A leucine with a glycine on one side and two acidic residues on the other marks our site on the bacterial UPF0235 protein DRG63_11720. Its loop lies near a helix bearing both glutamates and hydrophobic side chains. Our binder is a nanobody, numbered sequentially along its chain.

The target: MGEGKHREAKIRVKVIPGASKNQIVGLEDGLVRIKIAAPPVKGKANKTLRDYLAKRLRVKKGDIEITSGEHSRVKTVSITGMDEEEVIQVMLRAISAQNKSIS

The starting nanobody: QVQLVESGGGLVQTGGSLRLSCAASGRTFSLKLFGWFRQAPGKEREFVSSIRSSDGSTFYANSVKGRFTISRDNAKNTVYLQMNSLKAEDTAVYYCAATYALNDDVRNRGSYYYWGQGTQVTVSS

This is the structural model for those sequences.
Amino acid sequence: MGEGKHREAKIRVKVIPGASKNQIVGLEDGLVRIKIAAPPVKGKANKTLRDYLAKRLRVKKGDIEITSGEHSRVKTVSITGMDEEEVIQVMLRAISAQNKSIS
Amino acid sequence: QVQLVESGGGLVQTGGSLRLSCAASGRTFSLKLFGWFRQAPGKEREFVSSIRSSDGSTFYANSVKGRFTISRDNAKNTVYLQMNSLKAEDTAVYYCAATYALNDDVRNRGSYYYWGQGTQVTVSS
């Protein structure tokens, strides 16, 4: 099933582990910066990242794959069923909602 | 994917003018917000100006209001920054940025996903 639906997004994320809560904190230089509420143990942070993104993007966990950087804070993530614009719009809405509630 | 390329930087005397250009290529039709940021040596990258595609609204840092003008040519997919009455404090690398904006946080560099590599502006007396 190579091309499934012809919609796939690849985004780069920078994971900040050990945070108190999961939070999309900003965009920077082609990266989505995300705080992850998991210890900096590679397996736990990656699982939490996938769960969080699936919930935020309203896709199945199986639609999200870390395709590179599994052992790095900077990772490439593939999302099936969405395009890049759709993913980034969700990220921007999350950032905007957080900034208003903090100010 | 989108690529941004800045041009028009250079050396100019205090009181002079420069016009920066930012050419966008790739899937540019869905970009909603364009911005200019700058970074002087040893300082943080700071907001300069932005323009919203939907209604043409413009935004400026206080330090550049009245001297800089942002504009966009949709036909050329190009954003411009006209910089007049330049001061030594305007010396910096200027970066073009763009994003799929759905919010009003236009001054925050964290709102911008795509970035150019920058063009140097040097203002000398």

Every structure and binding effect we discuss comes from computation, with nothing measured. At the start, the nanobody's CDR3 spans the target's loop and helix, CDR1 meets target Glu85, and framework residues Arg45 and Trp115 meet target Asp29. A script chooses the mutations, always in the binder, and each design is built on and compared with the current lead.

## Design 1: Ser111Gly

We begin in CDR3, where Ser111 only grazes target Leu27 and Leu92. With glycine there, the design ranks about the same, so we keep the starting sequence. The faint contacts remain, although binder Leu102 loses its packing on target Gln89. The serine hydroxyl apparently contributes little.

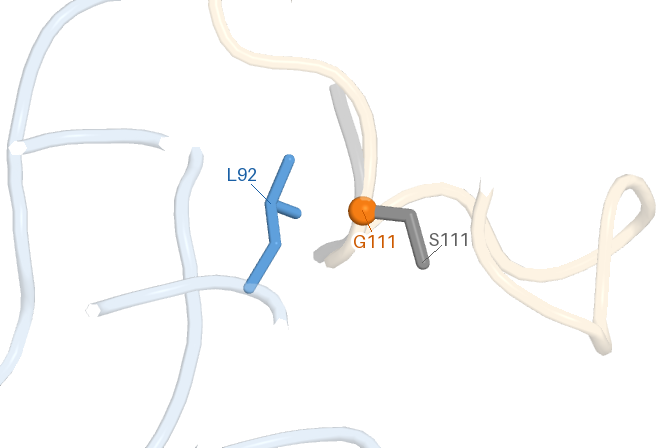
Ser111Gly near target Leu92, with the old side chain in gray, the new in orange and target residues in blue. Each close-up shows one of several predicted models, with close polar atoms joined by dashes; the discussion ignores those that don't recur across predictions.

## Design 2: Tyr113Phe + Tyr114Ile

In CDR3, Tyr113 packs against target Leu27, Gly30, Leu31 and Ile88, and hydrogen-bonds to the Gly30 backbone. Tyr114 hydrogen-bonds to target Glu84. The double mutant underperforms in silico and cannot be placed reliably. Both hydroxyls are gone, which may cost polar contacts, but we cannot separate the effects.

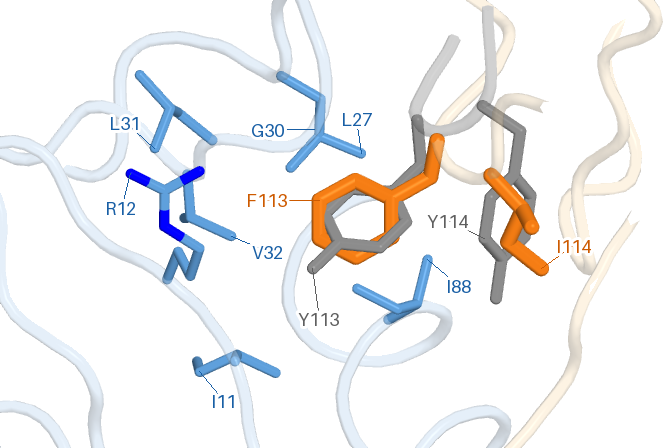
Tyr113Phe + Tyr114Ile, with target Leu27, Gly30, Leu31 and Ile88.

## Design 3: Asn103Thr + Asn108Pro

These CDR3 asparagines sit at the fringe, Asn103 brushing target Leu92 and Ser96, and Asn108 brushing target Asn99. The design ranks worse, and its pose is uncertain. Such light contacts do not explain the loss; proline might restrict the loop's shape.

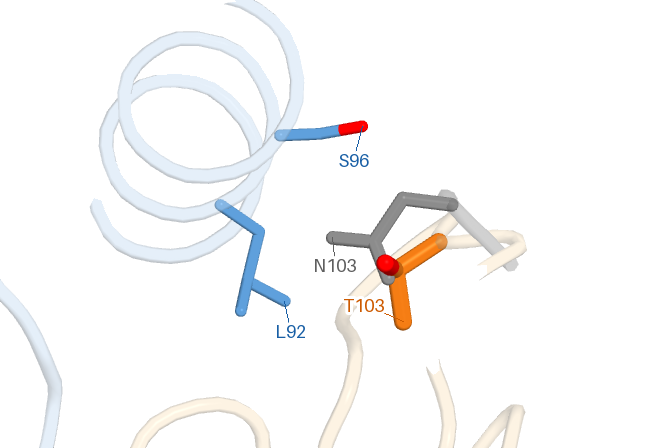
Asn103Thr by target Leu92 and Ser96, overlaid on the earlier pose.

## Design 4: Tyr100Phe + Tyr114Ile

Tyr100, in CDR3, rests on target Glu85 and Ile88, while Tyr114 has its hydrogen bond to target Glu84. The modelled interface deteriorates, leaving no dependable pose. Tyr114Ile now appears in two losing designs, which makes the lost hydrogen bond a suspect, though neither design isolates it.

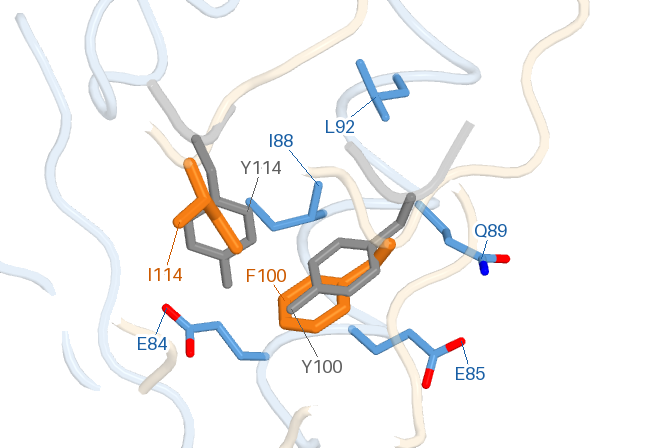
Tyr100Phe + Tyr114Ile, with target Glu84, Glu85 and Ile88.

## Design 5: Leu102Trp

Leu102 of CDR3 lies against target Gln89 and Arg93. Tryptophan leaves the ranking essentially unchanged and is not kept. The larger ring only skims Gln89, suggesting that packing on this polar stretch matters little.

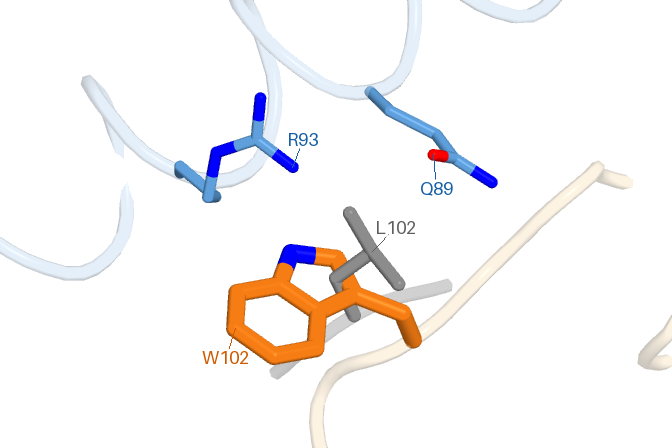
Leu102Trp beside target Gln89 and Arg93.

## Design 6: Gly110Ile + Tyr113Asn

Gly110, also in CDR3, is just within reach of target Leu27 and Ile95, and Tyr113 bridges the target's loop and Ile88. This pair underperforms in silico, with no trustworthy placement. Asparagine probably cannot replace the ring's packing, and a branched isoleucine may strain a backbone that suited glycine.

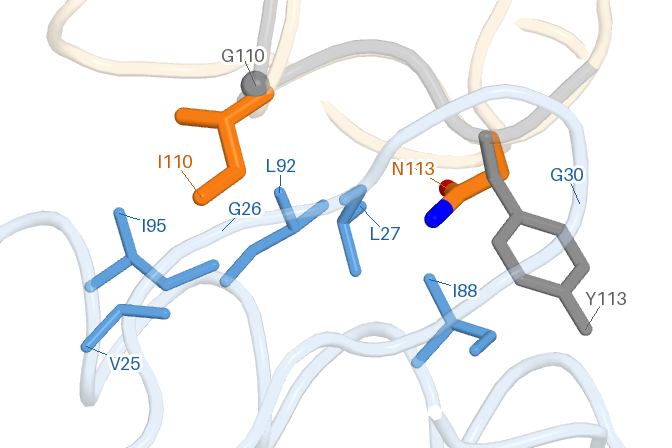
Gly110Ile + Tyr113Asn on the earlier pose, with target Leu27, Gly30, Ile88 and Ile95.

## Design 7: Ser30Thr + Tyr100Val

Ser30 in CDR1 both packs against and hydrogen-bonds to target Glu85, and Tyr100 covers target Glu85 and Ile88. The modelled interface improves, and this becomes the current lead.

Thr30 keeps the packing without the hydrogen bond, and Val100 retains both of tyrosine's partners. Elsewhere, binder Arg27 gains a salt bridge to Glu85 and binder Tyr114 packs on Ile88, while binder Leu102 leaves target Gln89. The compact valine may let its neighbours settle closer, but the credit belongs to the pair.

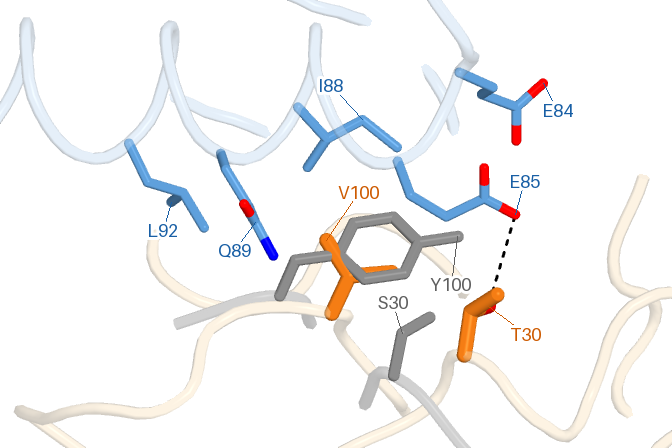
Ser30Thr + Tyr100Val, with target Glu84, Glu85 and Ile88.

## Design 8: Arg27Asn + Tyr113Leu

Arg27, in CDR1, makes that salt bridge to target Glu85, and Tyr113 lies across target Leu27, Gly30, Leu31 and Ile88. The result ranks far worse, and the model cannot place it with confidence. We have removed a charge and an aromatic ring together, and either could be responsible.

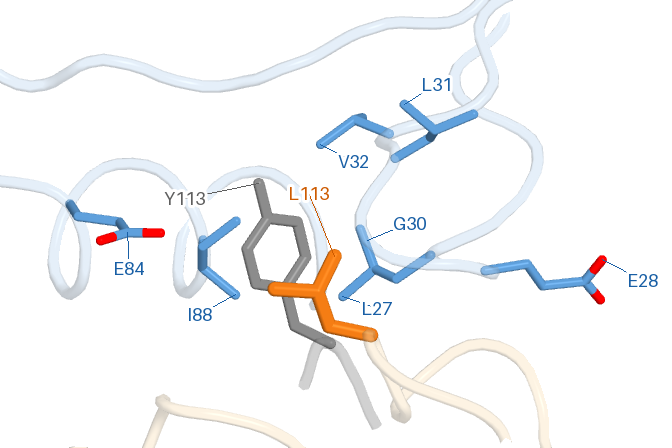
Arg27Asn + Tyr113Leu, seen at position 113 with target Leu27, Gly30 and Ile88.

## Design 9: Val100Arg + Ser111Phe

Val100 sits on target Glu85 and Ile88, whereas Ser111 hardly reaches target Leu27 and Leu92. Here the modelled interface deteriorates sharply, and no reliable pose emerges. Arginine might seem a match for Glu85, but it would also bring charge to the hydrophobic Ile88. The rigid phenylalanine could be a poor fit too.

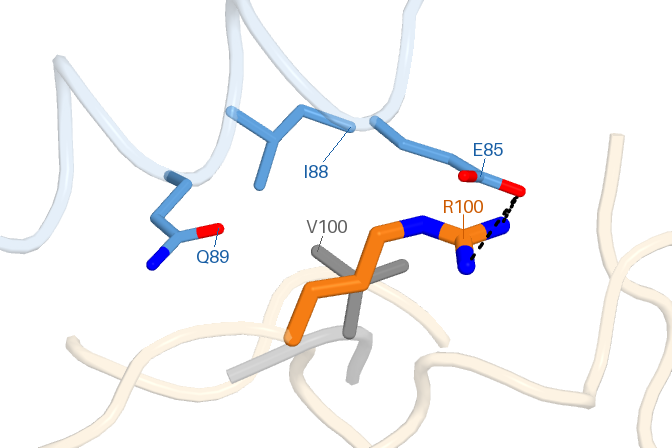
Val100Arg + Ser111Phe, seen at position 100 with target Glu85, Ile88 and Gln89.

## Design 10: Thr30Gly + Ala101Ser

Thr30 leans on target Glu85, and Ala101 in CDR3 grazes target Leu92. The design underperforms in silico by a wide margin, its pose unresolved. Glycine removes the packing side chain and may loosen CDR1, while serine adds polarity near a leucine. Both are plausible costs.

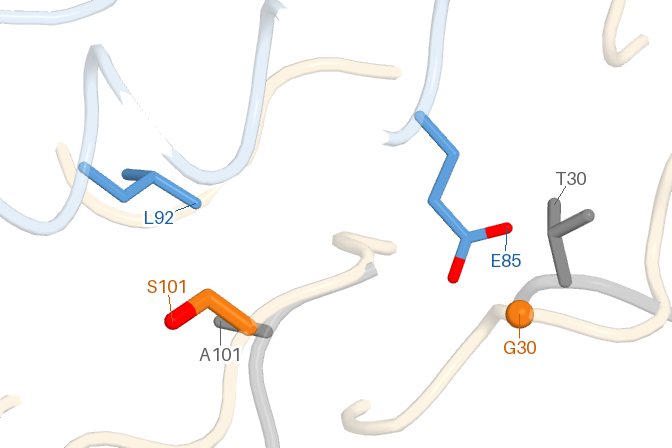
Thr30Gly + Ala101Ser, with target Glu85 and Leu92.

## Design 11: Ala101His

Now Ala101, with its light touch on target Leu92, changes alone. Histidine ranks worse and gives no secure pose. This position may favor a small nonpolar residue, which would also fit the previous design.

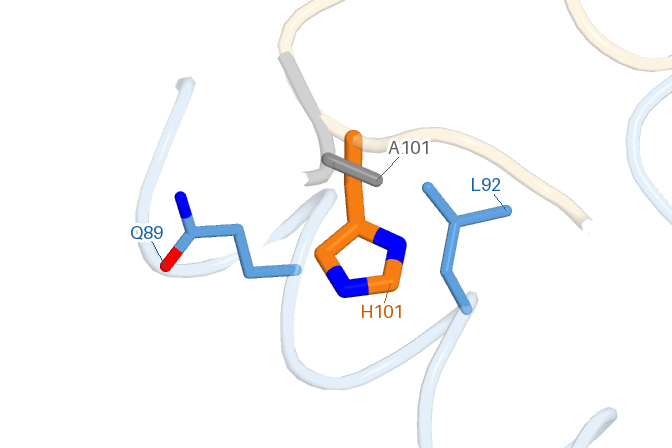
Ala101His near target Gln89 and Leu92.

## Design 12: Gly110Asn

In the current lead, Gly110 makes only glancing contact with target Leu27 and Leu92. The modelled interface holds about level, and the lead stands. Asn110 packs on target Gly26 and forms a backbone-to-backbone hydrogen bond with Leu27. Binder Gln1 also gains a backbone hydrogen bond to target Glu84, and binder Tyr114 packs against that glutamate. Extra contacts need not mean a better ranking.

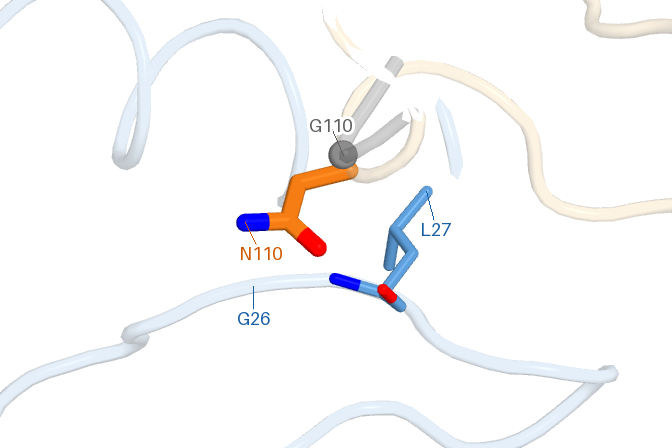
Gly110Asn alongside target Gly26 and Leu27.

## Design 13: Arg109Phe + Tyr113Glu

Arg109 of CDR3 brushes target Leu27, one of the residues Tyr113 packs against. This design ranks far worse, with no credible placement. Together the mutations remove a positive charge and add a negative one near target Glu28 and Asp29, so repulsion is a likely factor, along with lost tyrosine packing.

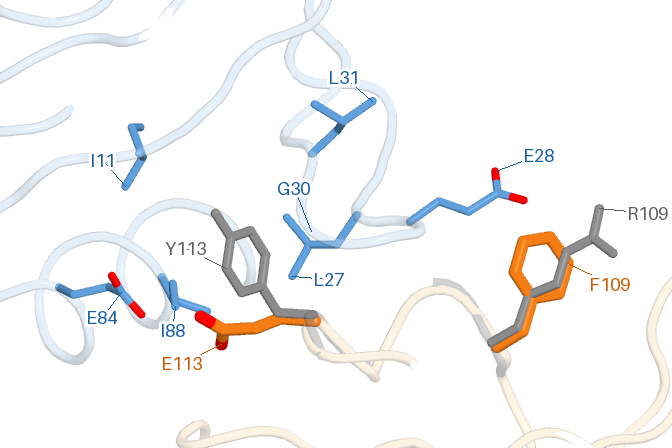
Arg109Phe + Tyr113Glu on the earlier pose, with target Leu27, Glu28, Gly30 and Ile88.

## Design 14: Arg27Tyr

This time we change only Arg27, the salt-bridge partner of target Glu85. The modelled interface deteriorates severely, and the pose becomes uncertain. Tyrosine can donate a hydrogen bond but lacks the positive charge, so the charge pairing appears important.

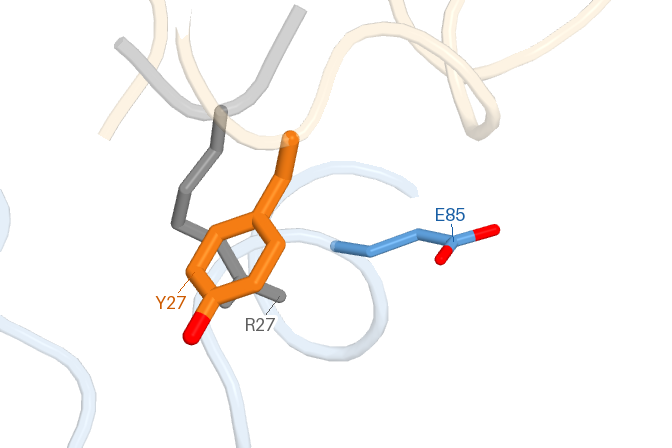
Arg27Tyr next to target Glu85.

## Design 15: Ser111Leu

We return to Ser111 and its faint contact with target Leu27 and Leu92. Leucine outperforms serine in silico by a large margin, giving us a new current lead.

Leu111 packs against target Leu92 and Ile95, although binder Tyr113 gives up one hydrogen bond to the target's Gly30 backbone. The likely gain is burial of hydrophobic helix surface that serine and glycine are too short to cover. Phenylalanine, tried only alongside Val100Arg, remains an open question.

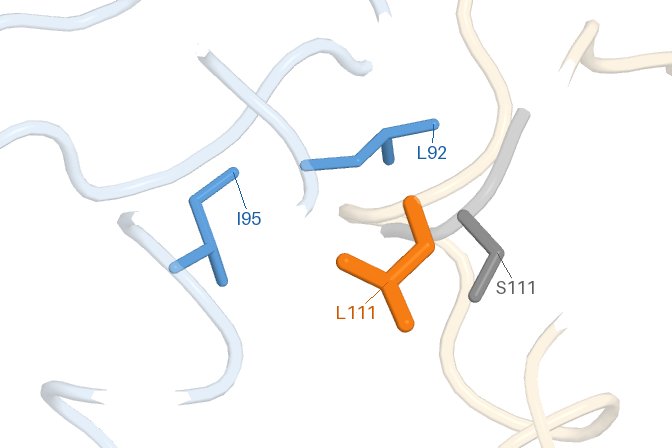
Ser111Leu with target Leu92 and Ile95.

## Design 16: Thr30Ser + Thr99Val

Thr30 packs on target Glu85, and Thr99 in CDR3 just reaches target Ile88 and Leu92. The design ranks level with the current lead and is set aside. Ser30 still contacts Glu85 and Val99 now packs on Leu92, but binder Tyr114 loses Ile88. Small gains and losses may be cancelling.

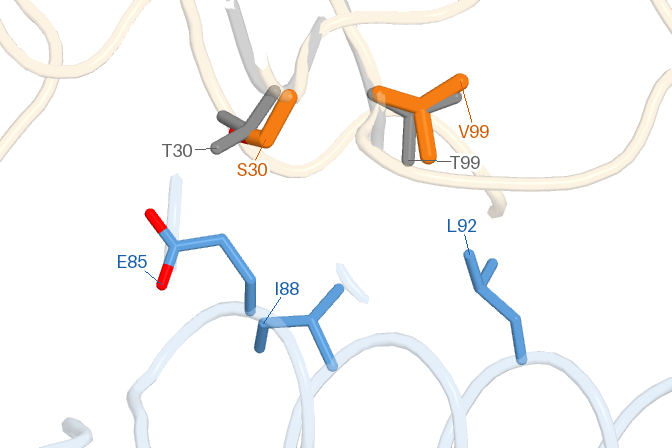
Thr30Ser + Thr99Val, with target Glu85, Ile88 and Leu92.

## Design 17: Thr99Val + Gly110Asn

Thr99 again starts with marginal contacts to target Ile88 and Leu92, while Gly110 by now has a backbone hydrogen bond to target Leu27. The combination outperforms the current lead in silico and replaces it.

Val99 packs on Leu92, plausibly because a methyl suits that surface better than a hydroxyl. Asn110 keeps the backbone bond and adds packing on target Gly26, while binder Tyr114 leaves Ile88. Each mutation appeared earlier in a design that tied, in a different background, so neither earns sole credit.

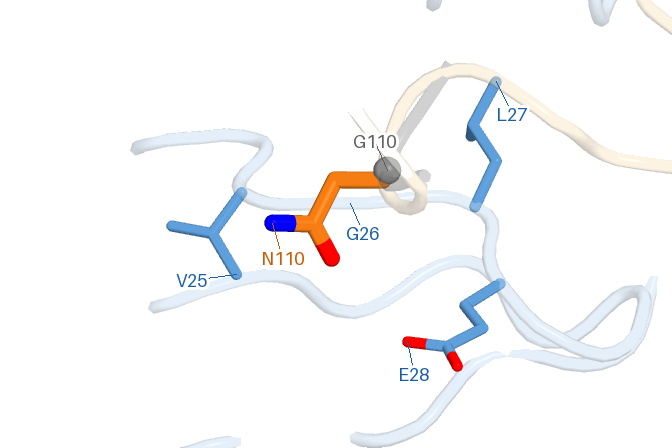
Thr99Val + Gly110Asn, seen at position 110 with target Gly26, Leu27 and Glu28.

## Design 18: Tyr113Trp

Tyr113 now packs against target Leu27, Gly30, Glu84 and Ile88, and pairs its backbone with that of Gly30. With tryptophan, the design ranks far worse.

The new ring finds plenty of hydrophobic partners in target Ile11, Leu27, Val32, Ile88, Met91 and Leu92. Yet the Gly30 backbone bond disappears, and binder Arg45 and Arg109 lose their salt bridges to target Glu28. The bulkier ring probably shifts the fit against the loop, costing more than its packing returns.

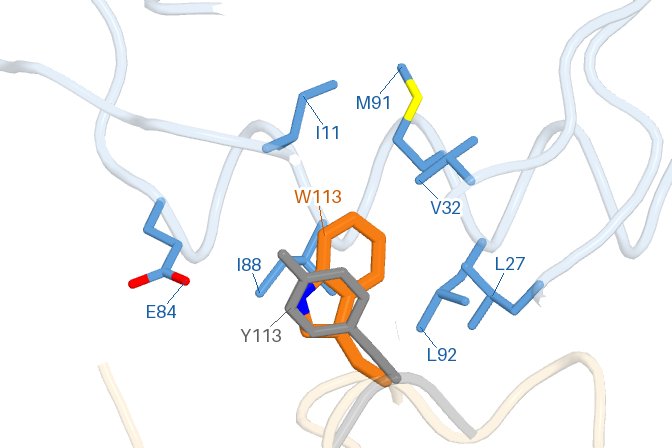
Tyr113Trp among target Ile11, Leu27, Val32, Ile88, Met91 and Leu92.

## Design 19: Val100Asp + Asn110Asp

Val100 rests on target Ile88, and Asn110 lies against target Gly26, with its backbone bonded to target Leu27. The modelled interface deteriorates steeply, and no convincing pose remains. Both mutations bring negative charge to an acidic site, and one sacrifices hydrophobic packing, so either may contribute.

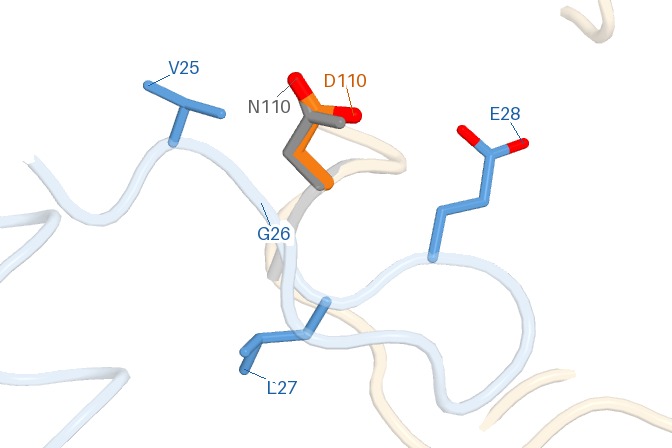
Val100Asp + Asn110Asp on the earlier pose, seen at position 110 with target Gly26, Leu27 and Glu28.

## What this target wants

The best design overall is design 17, carrying Ser30Thr + Thr99Val + Tyr100Val + Gly110Asn + Ser111Leu. It ranks far better than the start, and its interface is predicted with confidence.

Its sequence: QVQLVESGGGLVQTGGSLRLSCAASGRTFTLKLFGWFRQAPGKEREFVSSIRSSDGSTFYANSVKGRFTISRDNAKNTVYLQMNSLKAEDTAVYYCAAVVALNDDVRNRNLYYYWGQGTQVTVSS

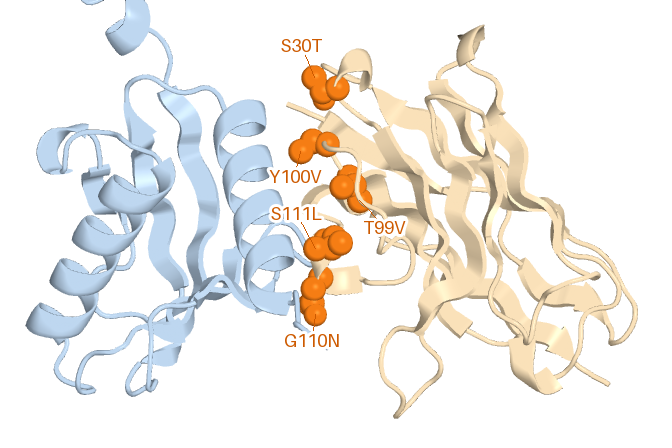
The final complex, with the target pale blue, the binder pale orange and side chains that differ from the start as orange spheres.

The predictions favor aliphatic side chains against the target's helix. Leucine at binder position 111, covering Leu92 and Ile95, is the clearest single gain. Valines at 99 and 100, accepted only in combinations, meet Leu92 and Ile88.

Around that patch, the predictions favor partners for the target's acids. Binder Arg27 pairs with Glu85, where threonine or serine at binder position 30 also packs. Binder Arg45 pairs with Glu28 and Asp29, binder Arg109 with Glu28, and binder Tyr114 hydrogen-bonds to Glu84. Along the target's loop, the preferred design uses backbone hydrogen bonds, from binder Asn110 to Leu27 and from binder Tyr113 to Gly30.

The computed results argue against removing the binder's Arg27, putting histidine at 101, or replacing Tyr113, even with a larger ring. Added negative charge and Tyr114Ile also look unfavorable, although we see them only in double mutants.